An exposed glutamate, set on a strand between a lysine and an arginine a few residues apart, marks the site where an antibody Fv meets the bacterial UPF0235 protein COU98_01365. A hydrophobic patch of phenylalanines lies nearby.

The target sequence is MRIFVTAKPDAKQEKIERIDENHFIVWVKEPPIKGKANQAIIKALADFFNLPKSAIQIISGFTSKQKTVEIKCFKMENK

The starting antibody is VH: QVQLQQSGAEVKKPGESLKISCEASGYDFTDYSIGWVRQMPGKGLEWMGIIYLSIDKIRYSPPFQGQVTITADRSITTAYLEWSSLKASDTAMYYCARDKTVINNKAVNPWGQGTLVTVSS VL: DIQMTQSPDSLAVSLGERATINCESSQTVALSFVGMNLLAWYQQKPGQPPKLLISWGNKLASGVPDRFSGSGSGTSFTLTISSLQAEDVAVYYCQQDLSIPYTFGQGTRLEIK

Co-folded model of the target and the binder:
């Protein structure tokens, strides 16, 4: 499953805001240098969803604030 | 410390305009969203709408679309709720709240103290 | 719109006893890709704004005692107060955060028996 992430690096604090089911804004303290912000985004999303970091993969927008992220979940909870 | 200070109580007549305010302090105003909630006398909570300040987007609950206007002034870190023509049915308590976020794996959701609006003939 | 229906409308519980408040949604409130339920619980005391207790897949809000817990899945959710305290007398609301409008339940009034 893929979500869209608007990245906000160099933030004063880490947080997540959801705009709709598949669009998230992610603030991280790390700078957008040497993949530091990208690693922090992966960790923040993993913690938020209660998933391992290995389930979270940036698949496009590695150097852009607009990213596509794949979430590898083995089951979908839908009632 | 995070605070949302709302403007004082209002007593109005039907047909009058009104703009109530929600002044934010203690955080980076444009990094958070502010929502508005109505509570009619003796009734429950009704979600009215939200302004996403980080992306300049406003969303309304359908009954409130076209009935109120949500705006903000970033220079004074203040969100507004505005009526062009009040009705008696607008009599209610109005709350602003900074939308739910997660900080240190805890939910954070500060609220204003509320603004009582009374609209009567 | 997702409708939220609470039960009961009011209840009375003795101090130190368990209080249970139910919330039912007209459709799922889970994020489809992870199963996280976007259901929140609020407490409101007379003359005060609502206070968030639980949201974001049952994340406890800052400063909320651990006697408050949320459970449930699909369309059926429960707020539990494991040992009722005098300060817990309030109206409690559920809210869904999945889709706009982010609707509230009608509220449940909790009193000391």
């Amino acid at each position: 499953m893929r979500i869209f992430v608007t990245a906000k690096p160099d933030a004063k604090q880490e947080k997540i805001e959801r705009i709709d089911e598949n669009h998230f804004i992610v603030w991280v303290k790390e700078p957008p240098i040497k993949g530091k912000a990208n690693q922090a985004i992966i960790k923040a999303l993993a913690d938020f969803f209660n998933l391992p970091k290995s389930a979270i993969q940036i698949i496009s927008g590695f150097t852009s604030k607009q990213k596509t992220v794949e979430i590898k979940c083995f089951k979908m909870e839908n009632k | 410390q995070v605070q949302l200070q709302q403007s004082g109580a209002e007593v109005k007549k039907p047909g009058e305009s009104l703009k109530i305010s929600c002044e934010a302090s203690g955080y980076d105003f444009t990094d958070y969203s502010i929502g508005w909630v109505r509570q009619m006398p003796g009734k429950g909570l009704e979600w009215m709408g939200i302004i996403y300040l980080s992306i300049d987007k406003i969303r309304y609950s359908p009954p409130f679309q076209g009935q109120v206007t949500i705006t903000a002034d970033r220079s004074i870190t203040t969100a507004y709720l505005e009526w062009s023509s009040l009705k008696a049915s607008d009599t209610a308590m109005y709350y602003c709240a900074r939308d739910k976020t997660v900080i240190n794996n805890k939910a954070v959701n500060p609220w204003g103290q509320g603004t009582l609006v009374t609209v009567s003939s | 719109d997702i409708q939220m229906t609470q039960s009961p409308d009011s209840l009375a519980v003795s101090l130190g006893e368990r209080a249970t408040i139910n919330c039912e949604s007209s459709q799922t409130v889970a994020l489809s890709f992870v199963g996280m339920n976007l259901l929140a619980w609020y407490q409101q005391k007379p003359g005060q704004p609502p206070k968030l207790l639980i949201s974001w897949g049952n994340k406890l809000a800052s400063g909320v005692p651990d006697r408050f817990s949320g459970s449930g899945s699909g369309t059926s959710f429960t707020l539990t107060i494991s040992s009722l305290q005098a300060e817990d007398v309030a109206v409690y609301y559920c809210q869904q955060d999945l889709s706009i409008p982010y609707t509230f339940g009608q509220g449940t009034r909790l009193e000391i028996k």

The structures are predictions, and every gain or loss of binding is a model's estimate from them, with nothing measured. Residues are numbered sequentially along each chain, so the glutamate is target Glu17. Each trial edits the incumbent, the best design so far, and its edits are kept only if it improves on that design.

Trial 1. Heavy Val102 in CDR-H3 rests against target Phe48, and light Leu98 in CDR-L3 hydrogen-bonds through its backbone to target Arg18. What do heavy Val102Tyr and light Leu98Phe do?

Result: Predicted affinity rises, and this design becomes the incumbent. Heavy Tyr102 still meets Phe48 and adds a backbone-to-backbone hydrogen bond with target Ile16, while light Phe98 keeps the Arg18 bond. The new anchor to the strand is a plausible cause, though the edits are not separated.

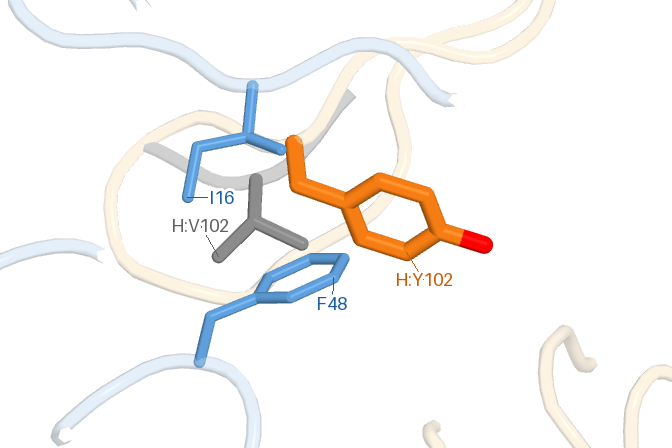
Heavy Val102Tyr beside target Ile16 and Phe48, with the old side chain gray, the new one orange and the target blue. These views use one predicted model apiece and draw its polar contacts as dashes; some don't hold up in repeat predictions, and the text doesn't count them.

Trial 2. Light Lys59 in CDR-L2 grazes target Phe48, and light Phe98 holds target Arg18 through its backbone. How do light Lys59Arg and Phe98Tyr fare?

Result: The pair scores level with the incumbent and is dropped. Arg59 hydrogen-bonds to the Phe48 backbone without evident benefit. Tyr98 keeps the Arg18 bond, which needs no particular side chain.

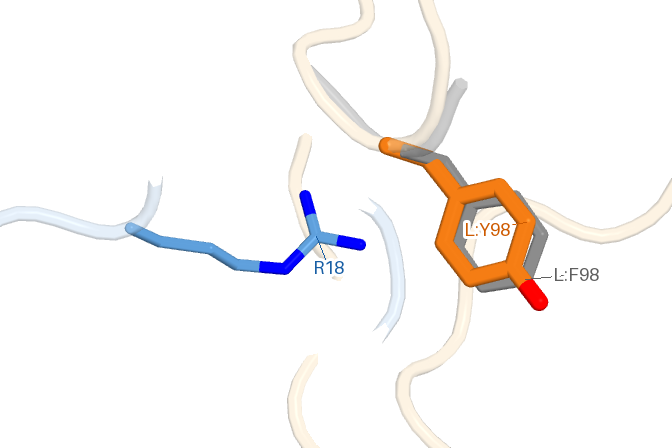
Light Phe98Tyr near target Arg18.

Trial 3. Heavy Ser54 in CDR-H2 makes a backbone hydrogen bond to target Lys8, and light Ser99 in CDR-L3 lies against target Glu21. What follows from heavy Ser54Pro and light Ser99Ile?

Result: Predicted binding hardly moves. Pro54 gives up the Lys8 bond and settles against target Ile25, while Ile99 only brushes Glu21. The gains and losses may cancel.

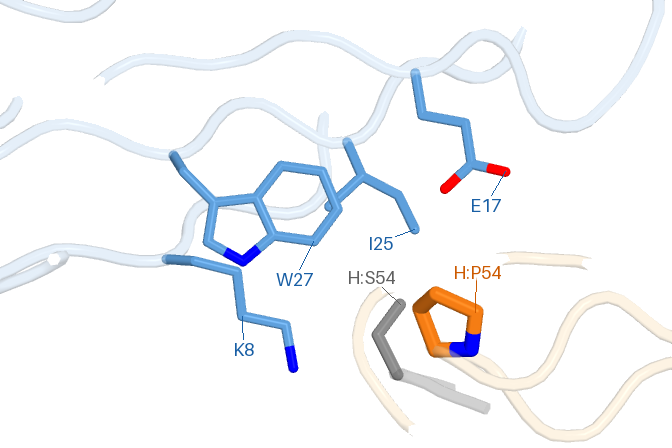
Heavy Ser54Pro among target Lys8, Glu17, Ile25 and Trp27.

Trial 4. In CDR-H3, heavy Thr101 contacts target Glu17 and heavy Ile103 contacts target Gln13. What happens with the larger side chains of heavy Thr101Gln and Ile103Tyr?

Result: The modelled interaction is about as strong as before. Gln101 skims target Lys15, Ile16 and Glu17, and Tyr103 finds no lasting partner. The extra bulk appears to go unused.

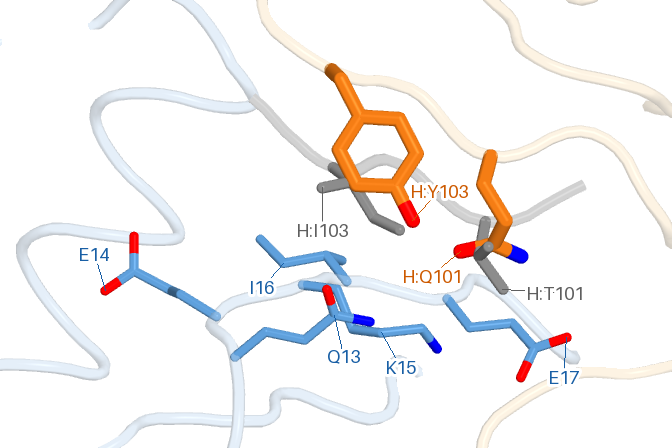
Heavy Thr101Gln and Ile103Tyr along target Gln13 to Glu17.

Trial 5. Heavy Val108 in CDR-H3 has no stable contact with the target, whereas light Phe33 in CDR-L1 sits against target Met1 and Ile71. Where do heavy Val108Glu and light Phe33Ile leave the design?

Result: It scores above the incumbent and replaces it. Glu108 stays off the target, and Ile33 keeps only Met1. Heavy Ser54 picks up target Trp27, but other contacts lapse, so the interface offers no clear explanation.

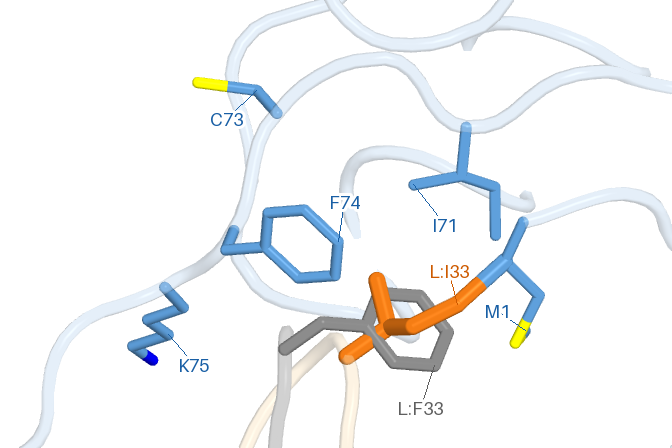
Light Phe33Ile near target Met1 and Ile71.

Trial 6. Heavy Ser33 in CDR-H1 hydrogen-bonds to target Glu17, and light Ile100 in CDR-L3 just reaches target Ile19. What is the effect of heavy Ser33Asn with light Ile100Leu?

Result: The pair is predicted to impair binding and is discarded. Both local contacts survive, but salt bridges from heavy Asp28 to target Lys12 and heavy Asp31 to target Lys15 disappear, as does the bond from light Tyr102 to the Ile19 backbone. The larger asparagine may shift its loop, though Leu100 could share the blame.

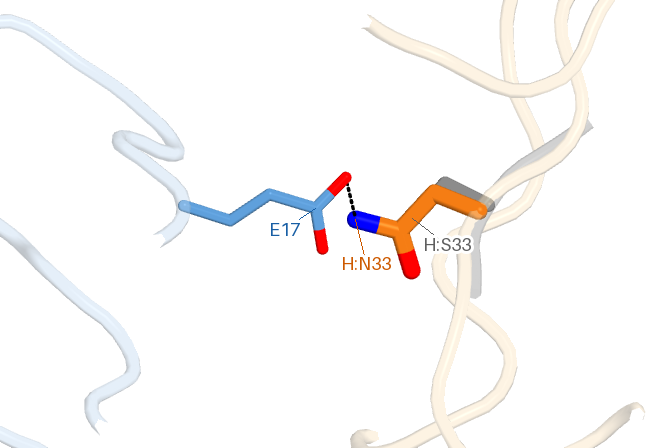
Heavy Ser33Asn facing target Glu17.

Trial 7. Light Asn37 in CDR-L1 makes no persistent contact with the target. Does light Asn37Ser matter?

Result: Predicted affinity is essentially unchanged, and Ser37 is equally detached. Light Met36 loses target Phe48 and light Tyr102 loses its bond to target Ile19, suggesting that neither contact is critical alone.

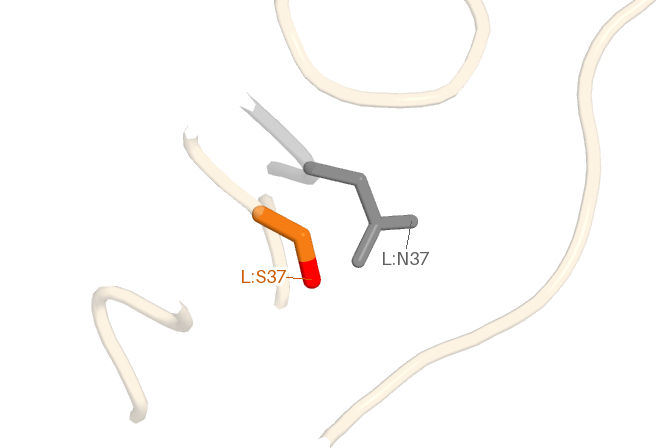
Light Asn37Ser, with no target residue close enough to draw.

Trial 8. Heavy Ser33 still hydrogen-bonds to target Glu17. What does heavy Ser33Asp do by itself?

Result: It is predicted to destabilize the complex severely. Asp33 puts a negative charge beside Glu17 in place of the hydrogen bond. Heavy Tyr102 loses target Ile16 and Phe48, and heavy Asp31 loses its salt bridge. Repulsion, added to a side chain larger than serine, probably disturbs the surrounding loops.

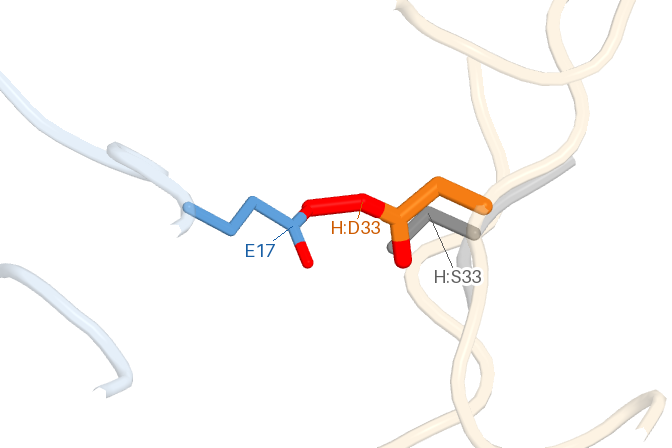
Heavy Ser33Asp next to target Glu17.

Trial 9. With heavy Ser33 bonded to target Glu17 and heavy Ile103 against target Gln13, how does the design respond to heavy Ser33Lys and Ile103Tyr?

Result: It scores far below the incumbent. Lys33 lies along Glu17 without forming a salt bridge and bonds to the backbone of target Arg18 instead. Tyr103 grazes Gln13, and the heavy Asp28 and Asp31 salt bridges vanish. Since Ile103Tyr was tolerated in trial 4, lysine is the likelier cause. Heavy position 33 seems to have little room, whatever the charge.

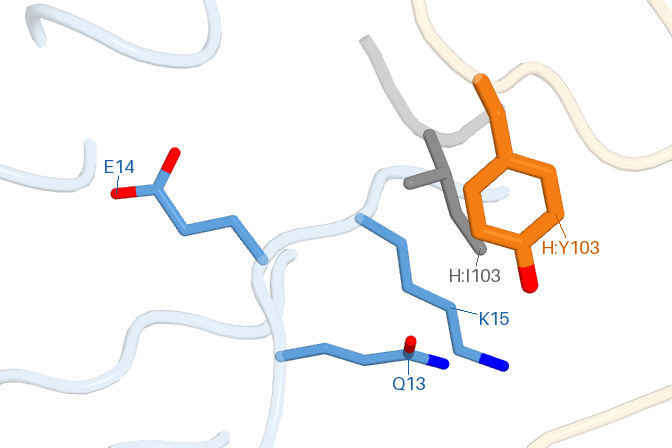
Heavy Ile103Tyr near target Gln13, Glu14 and Lys15.

Trial 10. Heavy Tyr32 in CDR-H1 leans on target Lys15, and light Phe98 has its backbone bond to target Arg18. What comes of heavy Tyr32Gly and light Phe98Leu?

Result: The two designs score about alike, so the incumbent stays. Gly32 leaves the target, and Leu98 retains the Arg18 bond. The heavy Asp28 and Asp31 salt bridges go, but a new one between heavy Arg59 and target Asp20 may compensate.

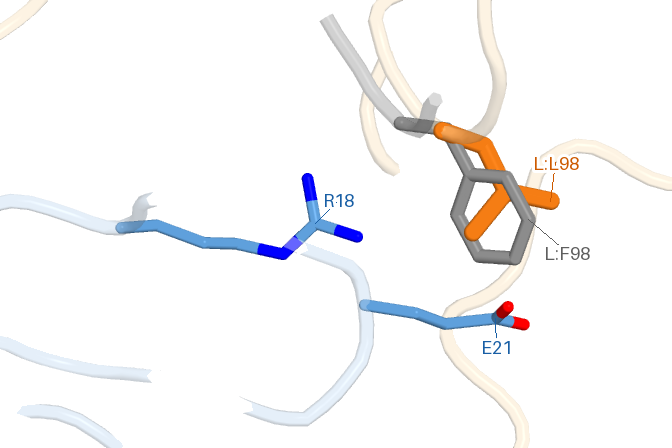
Light Phe98Leu near target Arg18 and Glu21.

Trial 11. Heavy Ile55 in CDR-H2 nestles against target Ile19 and Ile25, and light Tyr102 in CDR-L3 hydrogen-bonds to the Ile19 backbone. How do heavy Ile55Tyr and light Tyr102Leu compare?

Result: The modelled interaction gets weaker, and the edits are dropped. Tyr55 keeps Ile19 but trades Ile25 for target His23, while Leu102 loses contact with the target. Either a poorer fit to the two isoleucines or the missing light-chain ring could be responsible.

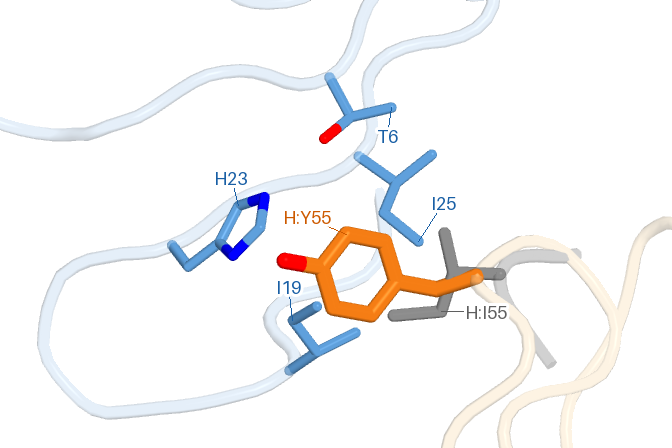
Heavy Ile55Tyr among target Thr6, Ile19, His23 and Ile25.

Trial 12. Heavy Asp99 in CDR-H3 sits close to the like charge of target Glu17, and light Ile33 touches target Met1. What do heavy Asp99Asn and the reversion light Ile33Phe bring?

Result: They are predicted to stabilize the complex, and both carry forward. Asn99, similar in size to aspartate but neutral, turns a likely repulsion into a hydrogen bond with Glu17. Phe33 spans target Met1, Phe49 and Ile71. Either could contribute, although trial 5 improved while removing that same ring.

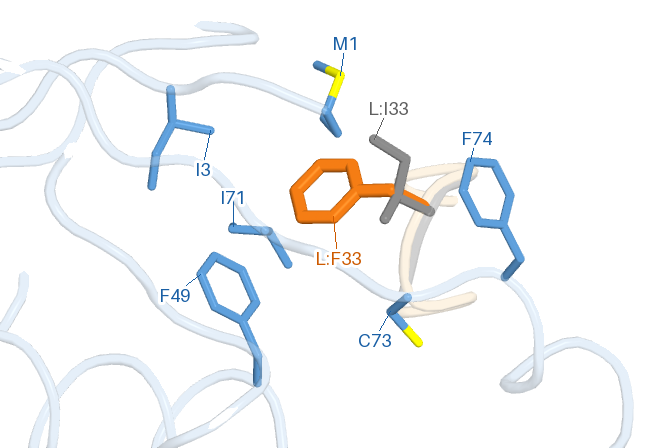
Light Ile33Phe at the patch around target Met1, Ile3, Phe49 and Ile71.

Trial 13. Heavy Ile103 contacts target Gln13, and light Leu60 in CDR-L2 stays clear of the target. What changes with heavy Ile103Thr and light Leu60Arg?

Result: Predicted affinity holds steady. Thr103 hydrogen-bonds to the backbone of target Glu14, Arg60 finds no partner, and heavy Asp31 loses its salt bridge. Heavy position 103 appears to accept polar and nonpolar side chains alike.

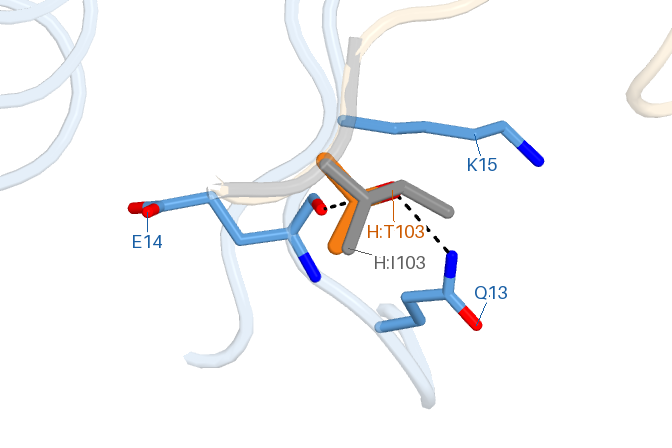
Heavy Ile103Thr beside target Gln13, Glu14 and Lys15.

Trial 14. Light Tyr102 hydrogen-bonds to the backbone of target Ile19. What does light Tyr102Trp do alone?

Result: The modelled interaction gets stronger, giving a new incumbent. Trp102 loses the hydrogen bond and only brushes Ile19, so direct contacts do not explain the gain. Taken with the leucine in trial 11, this hints that a large ring helps, perhaps by supporting neighbouring loops.

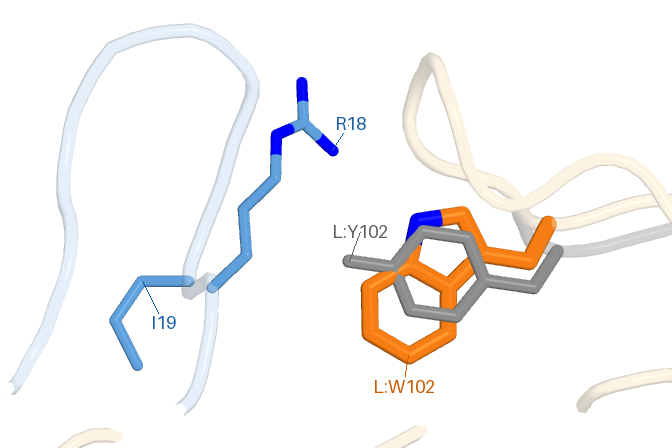
Light Tyr102Trp near target Arg18 and Ile19.

Trial 15. Neither light Gly35 in CDR-L1 nor light Lys59 now touches the target consistently. How do light Gly35Asn and Lys59Arg score?

Result: They score about even with the incumbent and are not kept. Asn35 stays out of contact. Arg59 lies against target Phe48 and bonds to its backbone, while light Met36 loses Phe48. One contact may simply replace another.

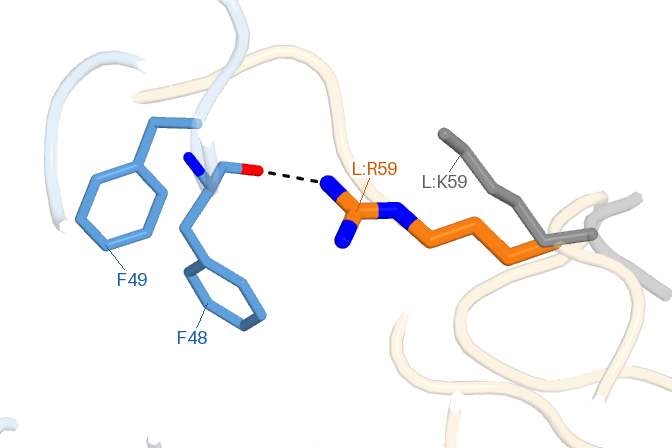
Light Lys59Arg near target Phe48 and Phe49.

Trial 16. Heavy Thr30 in CDR-H1 has no regular partner on the target. What is the effect of heavy Thr30Ser?

Result: Predicted binding stays much the same. Ser30 also makes no contact, so the missing methyl group probably does little at this interface.

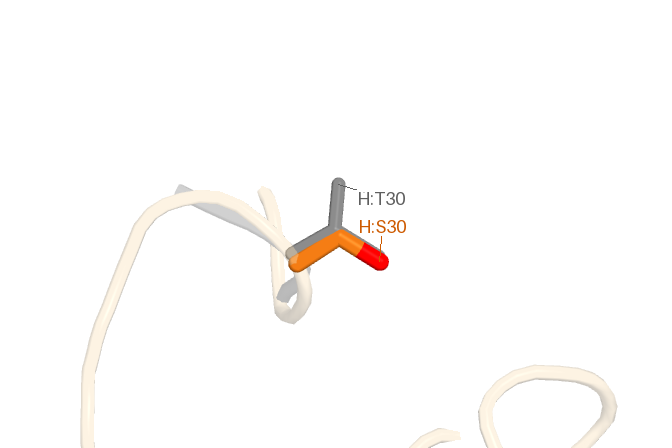
Heavy Thr30Ser, with no target residue near enough to draw.

Trial 17. Heavy Asp31 in CDR-H1 forms a salt bridge with target Lys15 and touches target Trp27. Light Met36 in CDR-L1 covers target Phe48 and Phe49. What happens with heavy Asp31Leu and light Met36Leu?

Result: Predicted affinity falls, and the incumbent stands. Leu31 keeps only a backbone bond to Lys15, Leu36 reaches only Phe49, and light Phe33 loses Phe49. The salt bridge and the Phe48 contact have each lapsed harmlessly before, so the cost may come from several losses together.

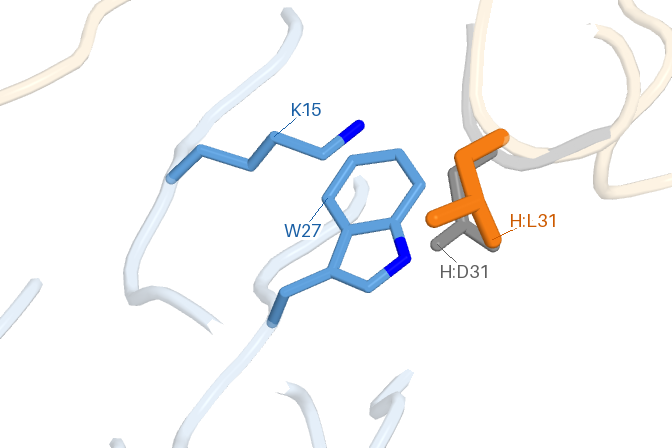
Heavy Asp31Leu beside target Lys15 and Trp27.

Trial 18. Heavy Asn99 hydrogen-bonds to target Glu17, and light Val34 in CDR-L1 fits against target Phe49 and Leu51. What do heavy Asn99Tyr and light Val34Leu do?

Result: They are predicted to impair binding sharply and are discarded. Tyr99 presses on Glu17 without the hydrogen bond, and Leu34 loses Leu51. Heavy Tyr52 also loses its bond to the target Ile19 backbone, and light Phe33 slips off Phe49. Added bulk at either site may push the loops out of place.

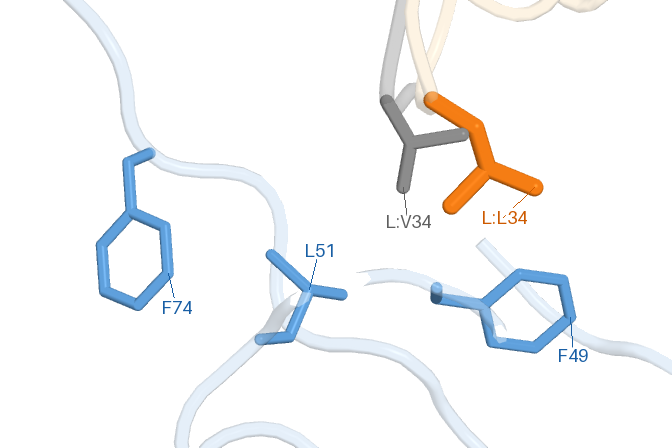
Light Val34Leu near target Phe49, Leu51 and Phe74.

The best design comes from trial 14. It carries heavy Asp99Asn, Val102Tyr and Val108Glu with light Leu98Phe and Tyr102Trp, and it scores far above the start, with a confidently predicted interface.

Its sequence is VH: QVQLQQSGAEVKKPGESLKISCEASGYDFTDYSIGWVRQMPGKGLEWMGIIYLSIDKIRYSPPFQGQVTITADRSITTAYLEWSSLKASDTAMYYCARNKTYINNKAENPWGQGTLVTVSS VL: DIQMTQSPDSLAVSLGERATINCESSQTVALSFVGMNLLAWYQQKPGQPPKLLISWGNKLASGVPDRFSGSGSGTSFTLTISSLQAEDVAVYYCQQDFSIPWTFGQGTRLEIK

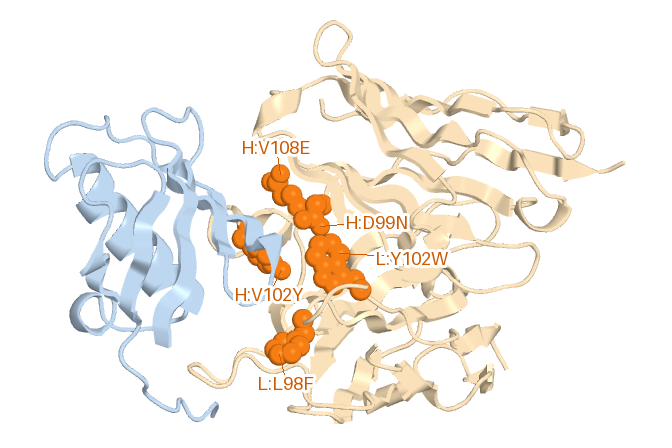
The final complex, with the target pale blue, the binder pale orange and the side chains that differ from the start as orange spheres.

The predictions favor small, neutral hydrogen-bond donors around target Glu17: serine at heavy 33 and asparagine at heavy 99. They disfavor negative charge or added bulk there, and even a lysine fares poorly. The rest of that strand is held by heavy Asp31 at Lys15, the backbone of heavy Tyr102 at Ile16, the backbones of light Asp97 and Phe98 at Arg18, and heavy Tyr52 and Ile55 at Ile19. Tryptophan at light 102 is preferred, despite its slight contact.

On the hydrophobic patch around target Phe48 and Phe49, the favored design places nonpolar and aromatic side chains: light Phe33, Val34, Met36 and Trp56, with heavy Tyr102. Leucine at light 34 or 36 appears only in paired edits that score lower, so it calls for caution. Light 98 and heavy 103 look tolerant, and extra hydrogen bonds from light 59 or heavy 103 bring no predicted gain.